User: The target is a bacterial DUF4276 family protein, with this sequence: MKRELVVLVADADAEAVVGTLLSKRHKSLGIKPMMEGKDFVIHKHPNRDSGVRTGAVDFLRPFQRDFRRALVIFDHKGCGAEGKNPQDLEHKLEQELKRNGWRDRCAVIVIEPELEAWVWASLHHIARVAGLTIEDLQGILAKYPKNNLGKPVEPKEAWREVLRRGGRKPSAKIFGELAEGVSLSKCQDRAFRKLVAVLRSWFPS

The starting binder is a nanobody: QVQLVESGGGLVQAEGSLRLSCLVSGDAKDLFVIGWYRQAPGKQREFVARIIDGTLIDYADSVRGRFTISKDNSKKTLYLQMGSLQPEDTAVYYCRLVDLEDYWGQGTQVTVSS

Predicted structure:
């Protein structure tokens, strides 16, 4: 019996987000419930984002017969090809996977600029998780240039300041907490919308 | 704000061909996952074909090799070229666009006579 999904990510933070979305947010995503181990497995590449980008084909080759689908996620920042736009990187790697045994059973998600961009989808949820007031959070955000979605251009730096002010250390657990409670409809980042669309298409409820 | 309108259905004899179109209108920013489903009388709606982000294409086994899905991003139009049609392909064909929300067209009837 083939399992449904193998996921390759760059680090523990992305692992926590994806694992939480699949196992605890299935109703919000509009997908069937999935159990880690039984239905999906998440692997981290030892060389992080650049290792995921350059090594996904080789890394995933032994899983082709045991998994129906493959999902590859890495940050644009740190991937070693930042001069190319995220969608071109996605398409290039998808074609390499297709040519190397995955055919059309795969998808690649490149986060612009990095996973922390998804943190900034809801200020109220961030404030609650970080233990800050909305006023404190807005004061921090005022220091950072914003993109077209109103998010910090440097979302990791802004996020680290939020955690420091709230007296919390960065951890994968915090990313799991964020993913568990965030309003998914408020995250309008292209990469997140692609991820959700792919999951809803592959694993309908 | 997003609307999908199918066209191109009709009556065709077995072994014939049809081309379905799906026009996407409104505020669709991206066509990440767009595809075709069908529903025969008395049966559940079933997957036919889809495109993921323009380059990855998936087909139901029952249509692989006979049907070809494509899209034209400049016209915001999805196509399904159906060849070697059989009576079992008789159904209402629906276009579906998947993003954070799920959008369906009204359907177009395809009837294949023996």
């Amino acid at each position: 019996m083939k399992r449904e999904l193998v996921v390759l990510v760059a680090d523990a933070d992305a692992e926590a987000v994806v694992g939480t979305l699949l196992s605890k947010r299935h109703k919000s995503l509009g997908i069937k419930p999935m159990m880690e181990g039984k239905d999906f497995v998440i692997h981290k590449h030892p060389n992080r984002d650049s290792g995921v980008r350059t090594g996904a084909v080789d890394f995933l080759r032994p899983f082709q017969r045991d998994f129906r689908r493959a999902l590859v996620i890495f940050d644009h920042k740190g991937c070693g090809a930042e001069g190319k736009n995220p969608q071109d990187l996605e398409h290039k790697l998808e074609q390499e996977l297709k040519r190397n045994g995955w055919r059309d059973r795969c998808a690649v998600i490149v986060i612009e600029p990095e996973l922390e961009a998804w943190v900034w989808a809801s200020l109220h949820h961030i404030a609650r998780v970080a233990g800050l007031t909305i006023e404190d959070l807005q004061g921090i955000l005022a220091k950072y240039p914003k993109n077209n979605l109103g998010k910090p251009v440097e979302p990791k730096e802004a996020w680290r300041e939020v955690l420091r002010r709230g007296g919390r250390k960065p951890s994968a657990k915090i990313f799991g907490e964020l993913a568990e409670g965030v309003s998914l409809s408020k995250c309008q980042d292209r990469a997140f919308r692609k991820l959700v669309a792919v999951l809803r298409s592959w694993f309908p409820s | 704000q997003v609307q999908l309108v199918e066209s191109g259905g009709g009556l065709v004899q077995a072994e014939g061909s049809l081309r379905l179109s799906c026009l996407v209108s409104g505020d669709a920013k991206d066509l990440f996952v767009i595809g075709w489903y069908r529903q025969a009388p008395g049966k559940q709606r079933e997957f036919v074909a889809r495109i993921i982000d323009g380059t990855l294409i998936d087909y139901a086994d029952s249509v692989r090799g006979r049907f070809t899905i494509s899209k034209d991003n400049s016209k915001k139009t999805l196509y399904l070229q159906m060849g070697s049609l059989q009576p079992e392909d008789t159904a209402v064909y629906y276009c579906r666009l998947v993003d954070l929300e799920d959008y369906w067209g009204q359907g177009t009837q395809v009837t294949v006579s023996s």

Where does it sit?

Expert: On a mostly helical surface, spanning target Gln87 to Lys98 and Leu184 to Trp202, along with strand residues Arg69 and Cys106 and the loop around Asp104. The site mixes charged side chains with hydrophobic ones. All the structures and binding changes here come from a computer model assessing predicted interfaces, and none is measured.

User: What happens with Phe32→Leu, Arg50→Leu, Leu56→Asp and Asp99→Glu in the binder?

Expert: Predicted affinity decreases sharply, and the candidate has no reliable placement on the target. In the starting CDR2, Arg50 hydrogen-bonds to the backbone of target Ser201, and Leu56 rests against target Glu94 and Cys106. A leucine side chain cannot make that bond, and aspartate would bring negative charge near Glu94. Either could hurt, though the four replacements cannot be separated. The starting sequence remains the working design.

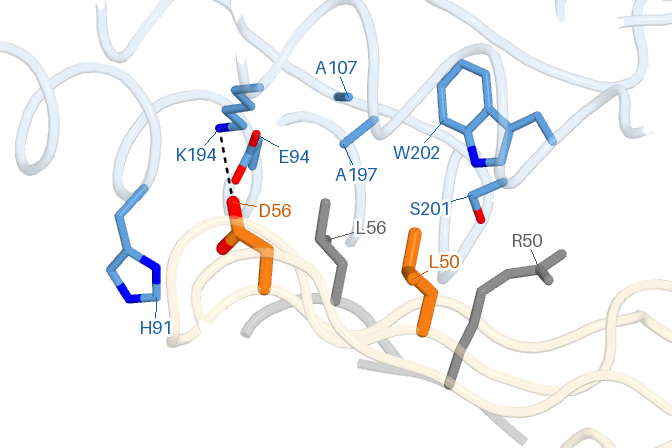
Binder Leu56→Asp and Arg50→Leu near target Glu94, Ser201 and Trp202, with old side chains gray, new ones orange and target residues blue. Throughout, dashed lines are the polar contacts of just the one model drawn; the discussion ignores those that don't recur across predictions.

User: How about Asp53→Thr, Ile57→Tyr and Asp58→Glu, all in CDR2?

Expert: This candidate ranks higher. Binder Asp53 forms a salt bridge with target Lys194, but lies close to the acidic Glu90 and Glu94. Neutral threonine gives up the bridge, still touches Lys194 and hydrogen-bonds to Glu94, so reduced repulsion is a plausible contributor. Binder Tyr57 keeps the backbone hydrogen bond to target Asp104, and Glu58 keeps the salt bridge to target Arg69. All three enter the working design.

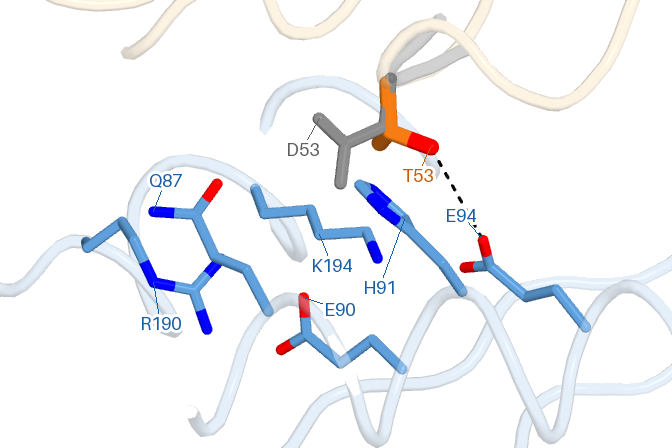
Binder Asp53→Thr among target Glu90, His91, Glu94 and Lys194.

User: And Val33→Met, Leu56→Trp and Leu100→Trp?

Expert: Computed binding goes down steeply, with no dependable complex to inspect. In the working design, Val33 in CDR1 meets target Ala197 and Ser201, while Leu100 in CDR3 nestles against target Ser185, Phe192, Arg193 and Val196. Each replacement enlarges a side chain already in contact, so crowding is a reasonable guess. None is kept.

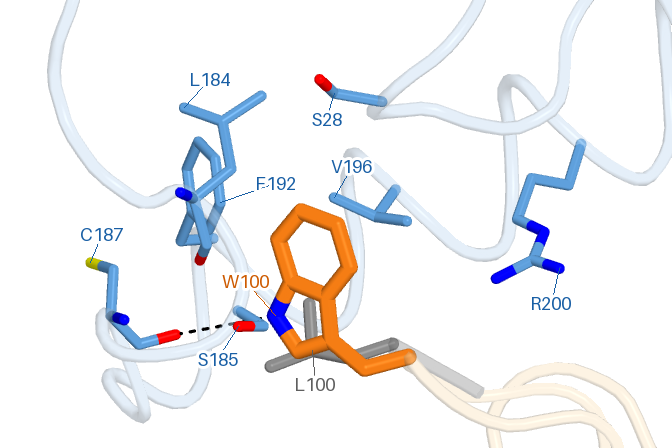
Binder Leu100→Trp beside target Ser185, Phe192 and Val196.

User: What do Thr55→Ile, Tyr57→Gly, Asp99→Asn and Leu100→Arg do?

Expert: The modelled interaction gets much weaker, and the binder's position becomes uncertain. Binder Asp99 normally pairs with target Arg193. Asparagine removes the negative charge, while arginine at position 100 brings a positive one toward Arg193 and its hydrophobic neighbours. That looks like a poor match, and glycine may also loosen CDR2. The working design stands.

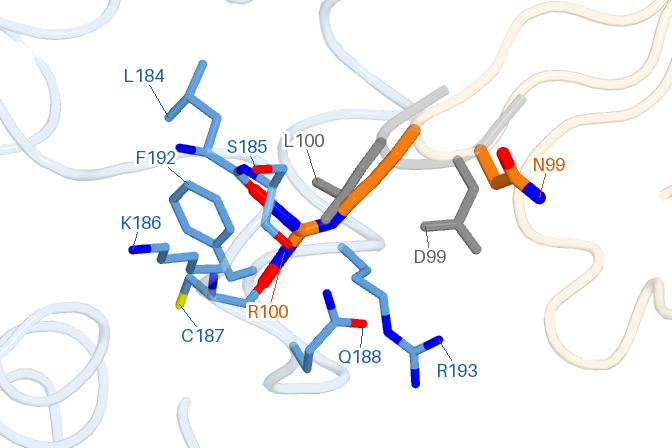
Binder Leu100→Arg and Asp99→Asn near target Ser185, Phe192 and Arg193.

User: What about Phe32→Leu with Thr55→Val?

Expert: Predicted affinity increases. In CDR1, Leu32 keeps contact with target Arg193 and Lys194 but lets go of Arg190. In CDR2, valine resembles threonine with a methyl in place of the hydroxyl. It trades the hydrogen bond to target Glu94 for packing, and its backbone bonds to target Lys98 instead of Gln95. Neighbouring binder Leu56 gains contact with target Lys98, Cys106 and Ala107, suggesting a more snugly seated loop. Both replacements carry forward.

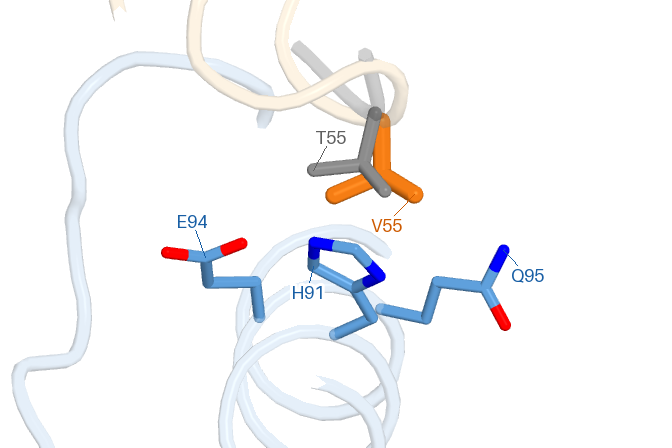
Binder Thr55→Val with target His91, Glu94 and Gln95.

User: How do Leu32→Phe, Ile52→Thr and Leu56→Val fare?

Expert: The candidate ranks far lower. Binder Phe32 regains target Arg190, and Thr52 touches target Val198. However, the shorter Val56 meets only target Asp104, giving up Glu94, Lys98, Cys106 and Ala107. Backbone hydrogen bonds also vanish, from binder Tyr57 to target Asp104 and from CDR3 to target Arg200. Lost reach at position 56 may be part of the cause. These replacements are dropped.

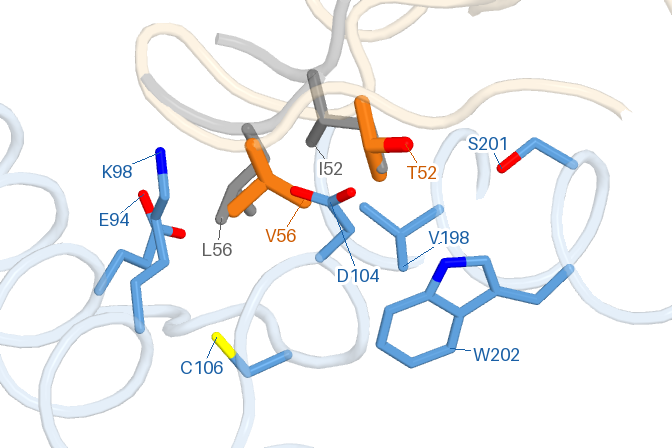
Binder Leu56→Val and Ile52→Thr near target Glu94, Asp104, Cys106 and Val198.

User: Suppose the replacements are Arg50→Asn, Leu56→Tyr, Tyr57→Arg and Leu100→Glu.

Expert: There is a large decrease in predicted affinity, and no trustworthy pose emerges. Glutamate would put a charge where binder Leu100 covers target Phe192 and Val196, and burying a charge is usually costly. Binder Asn50 may also be too short to reach target Ser201. The working design is unchanged.

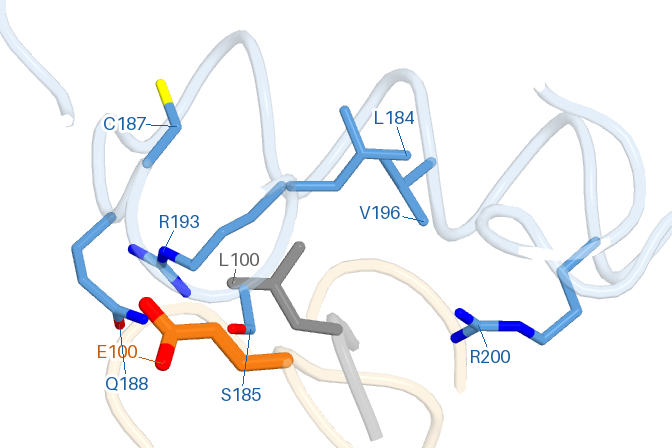
Binder Leu100→Glu laid onto the earlier design's pose, near target Ser185, Arg193 and Val196.

User: And Thr53→Asp with Val98→Tyr?

Expert: Computed binding goes down a long way. Binder Asp53 makes salt bridges with target Arg190 and Lys194, but again lies near the like-charged Glu90. In CDR3, Val98 sits against target Ala197 and Arg200, whereas tyrosine finds no lasting partner. Binder Leu56 also loses target Lys98. The added salt bridges apparently cannot offset the repulsion and lost packing, and neither replacement stays.

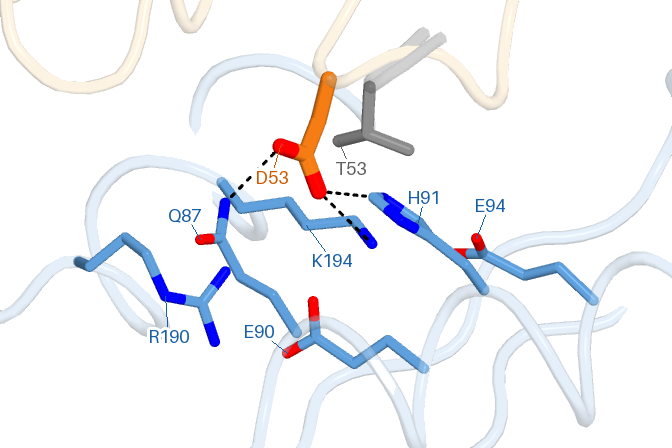
Binder Thr53→Asp with target Glu90, His91, Arg190 and Lys194.

User: What if Val98→Tyr comes with Lys29→Asp?

Expert: That pair ranks far lower, and its binding geometry is unresolved. Lys29 in CDR1 has no consistent target contact in the working design, so suspicion falls on exchanging compact Val98 for a large ring. The charge reversal could still matter. Both are discarded.

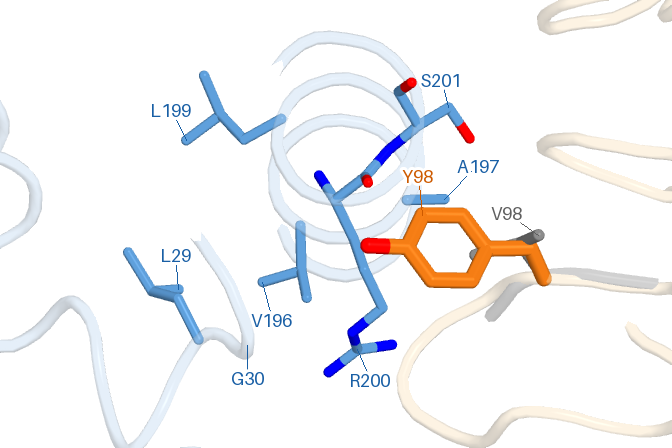
Binder Val98→Tyr superimposed on the earlier design's pose, beside target Ala197, Arg200 and Ser201.

User: What comes of Ile52→Leu, Leu56→Ala and Arg96→Asp?

Expert: The modelled interaction gets far weaker, with no convincing arrangement of the two proteins. Binder Ile52 only grazes the target, as does Arg96 in CDR3, while Leu56 is well engaged between target Glu94, Lys98 and Cys106. Trimming it to a methyl group is the most obvious suspect, though it is not tested alone. Nothing carries forward.

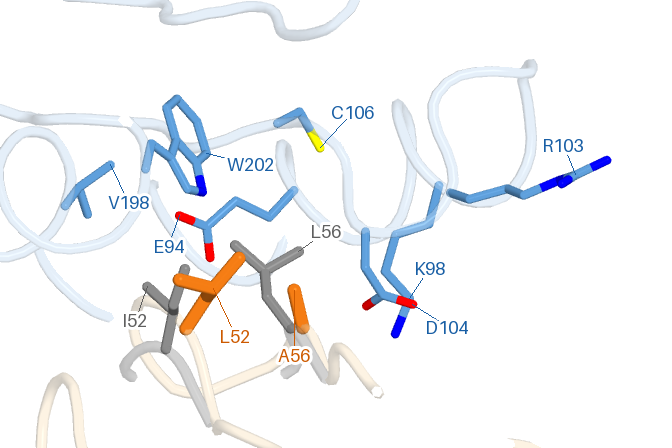
Binder Leu56→Ala and Ile52→Leu laid onto the earlier design's pose, near target Glu94, Cys106, Val198 and Trp202.

User: How about Ile52→Leu, Leu56→Ser, Asp99→Asn and Leu100→Met?

Expert: Predicted affinity decreases greatly. Binder Leu52 settles against target Val198 and Trp202, but Ser56 retreats from leucine's partners to target Asp104. Binder Asn99 loses both packing and the salt bridge with target Arg193, and Met100 misses target Ser185. Losses across CDR2 and CDR3 seem to outweigh the local gain, so the working design holds.

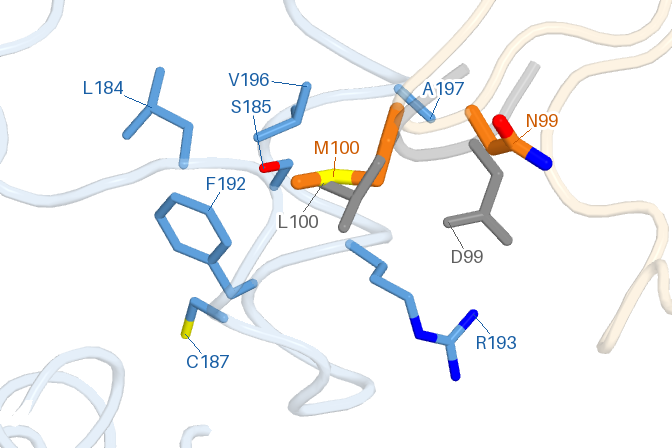
Binder Leu100→Met and Asp99→Asn with target Ser185, Phe192, Arg193 and Val196.

User: And Leu56→Gln with Leu100→Gly?

Expert: Computed binding goes down markedly, and the binder cannot be placed with confidence. Glycine removes the side chain covering target Phe192 and Val196, while glutamine puts a polar amide where leucine meets target Cys106. This probably undermines hydrophobic contact in both loops. The leucines stay.

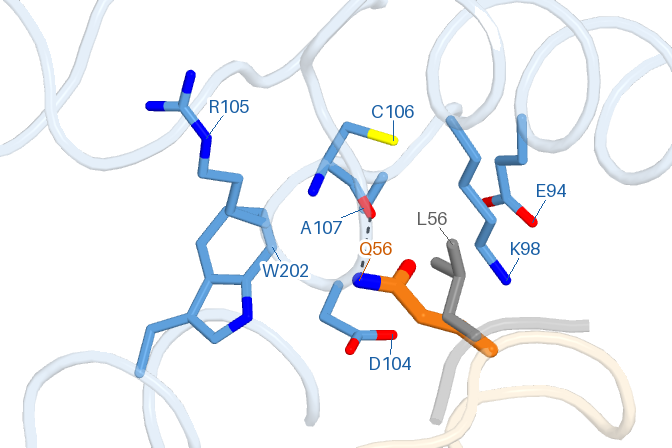
Binder Leu56→Gln near target Glu94, Lys98, Cys106 and Ala107.

User: What is the result of Thr53→Gly, Leu56→Val, Tyr57→Leu and Val98→Tyr?

Expert: The candidate ranks lower. Binder Gly53 scarcely reaches target Lys194, and Val56 touches target Glu94 and Asp104 but loses Lys98, Cys106 and Ala107. Here binder Tyr98 does fit against target Ala197, Arg200 and Ser201, yet the backbone bonds from binder Asp99 and Leu100 to Arg200 disappear. Accommodating the ring may displace CDR3. The set is not adopted.

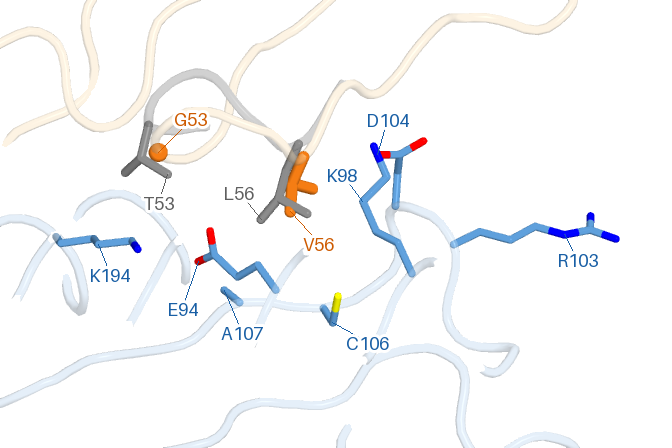
Binder Leu56→Val and Thr53→Gly with target Glu94, Lys98, Asp104 and Lys194.

User: What about Leu32→Phe, Val55→Gly, Tyr57→Ile and Leu100→Ile?

Expert: The modelled interaction gets much weaker. Binder Gly55 loses valine's packing against target His91 and Glu94. Binder Ile100, branched closer to the backbone than leucine, keeps target Phe192, Arg193 and Val196 but loses Ser185 and the backbone bond to Arg200. Broader contact by binder Phe32 apparently does not compensate. The working design stays as it is.

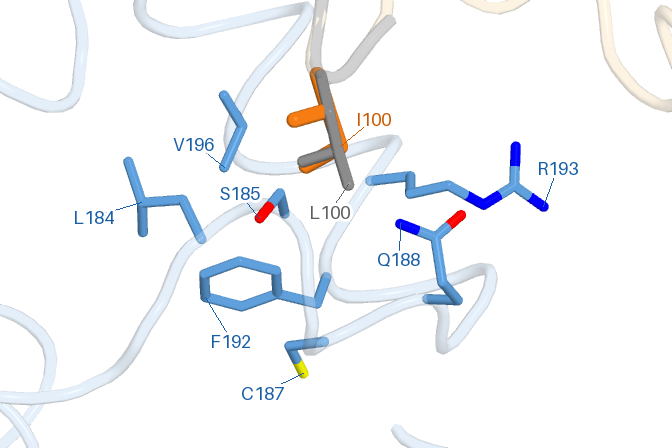
Binder Leu100→Ile beside target Ser185, Phe192, Arg193 and Val196.

User: How do Asp30→Glu, Gly54→Asp, Leu56→Ile and Tyr57→Leu fare?

Expert: Computed binding goes up. In CDR1, the longer Glu30 pairs with target Arg190 instead of Arg193. Binder Asp54 touches and hydrogen-bonds to target His91, where glycine has no stable contact. Binder Ile56 retains target Glu94, Lys98 and Cys106 while exchanging Ala107 for Asp104, and Leu57 preserves the backbone bond to Asp104. Adding a polar contact while keeping the packing may explain the gain, though no replacement is isolated. All four join the working design.

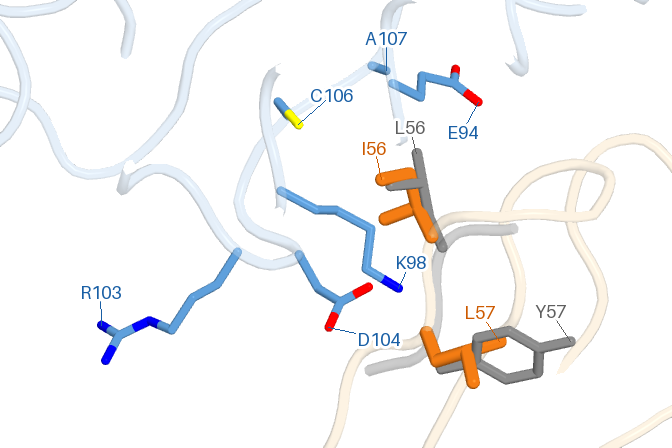
Binder Leu56→Ile and Tyr57→Leu near target Glu94, Lys98, Asp104 and Cys106.

User: Which design is best overall?

Expert: That one, which ranks far higher than the start and has a confidently predicted interface. Relative to the start, it carries Asp30→Glu, Phe32→Leu, Asp53→Thr, Gly54→Asp, Thr55→Val, Leu56→Ile, Ile57→Leu and Asp58→Glu.

Its sequence is: QVQLVESGGGLVQAEGSLRLSCLVSGDAKELLVIGWYRQAPGKQREFVARIITDVILEYADSVRGRFTISKDNSKKTLYLQMGSLQPEDTAVYYCRLVDLEDYWGQGTQVTVSS

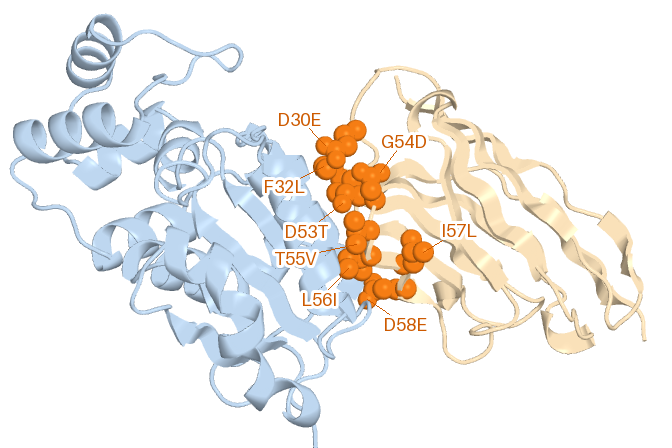
The whole final complex, with the target pale blue, the binder pale orange and side chains that differ from the start as orange spheres.

User: So what does this target want from a binder?

Expert: The predictions favor well-fitting aliphatic side chains flanked by acidic ones, although every preference is inferred from grouped replacements. For packing, that means binder Leu100 against target Phe192 and Val196, leucine or isoleucine at binder position 56 against target Glu94, Lys98 and Cys106, leucine at binder position 32, and valines at 33, 55 and 98.

Acids at binder positions 30, 58 and 99 pair with target Arg190, Arg69 and Arg193, respectively. Aspartate also suits position 54 beside target His91, but neutral threonine is favored at 53, near the target's glutamates. Binder position 57 bonds through its backbone and appears to accept several side chains.

The predictions argue against making position 56 smaller, polar or aromatic, replacing Leu100, neutralizing Asp99 or putting tyrosine at 98. They favor keeping the binder's backbone hydrogen bonds to target Asp104 and Arg200, and adding contacts only where the existing packing survives.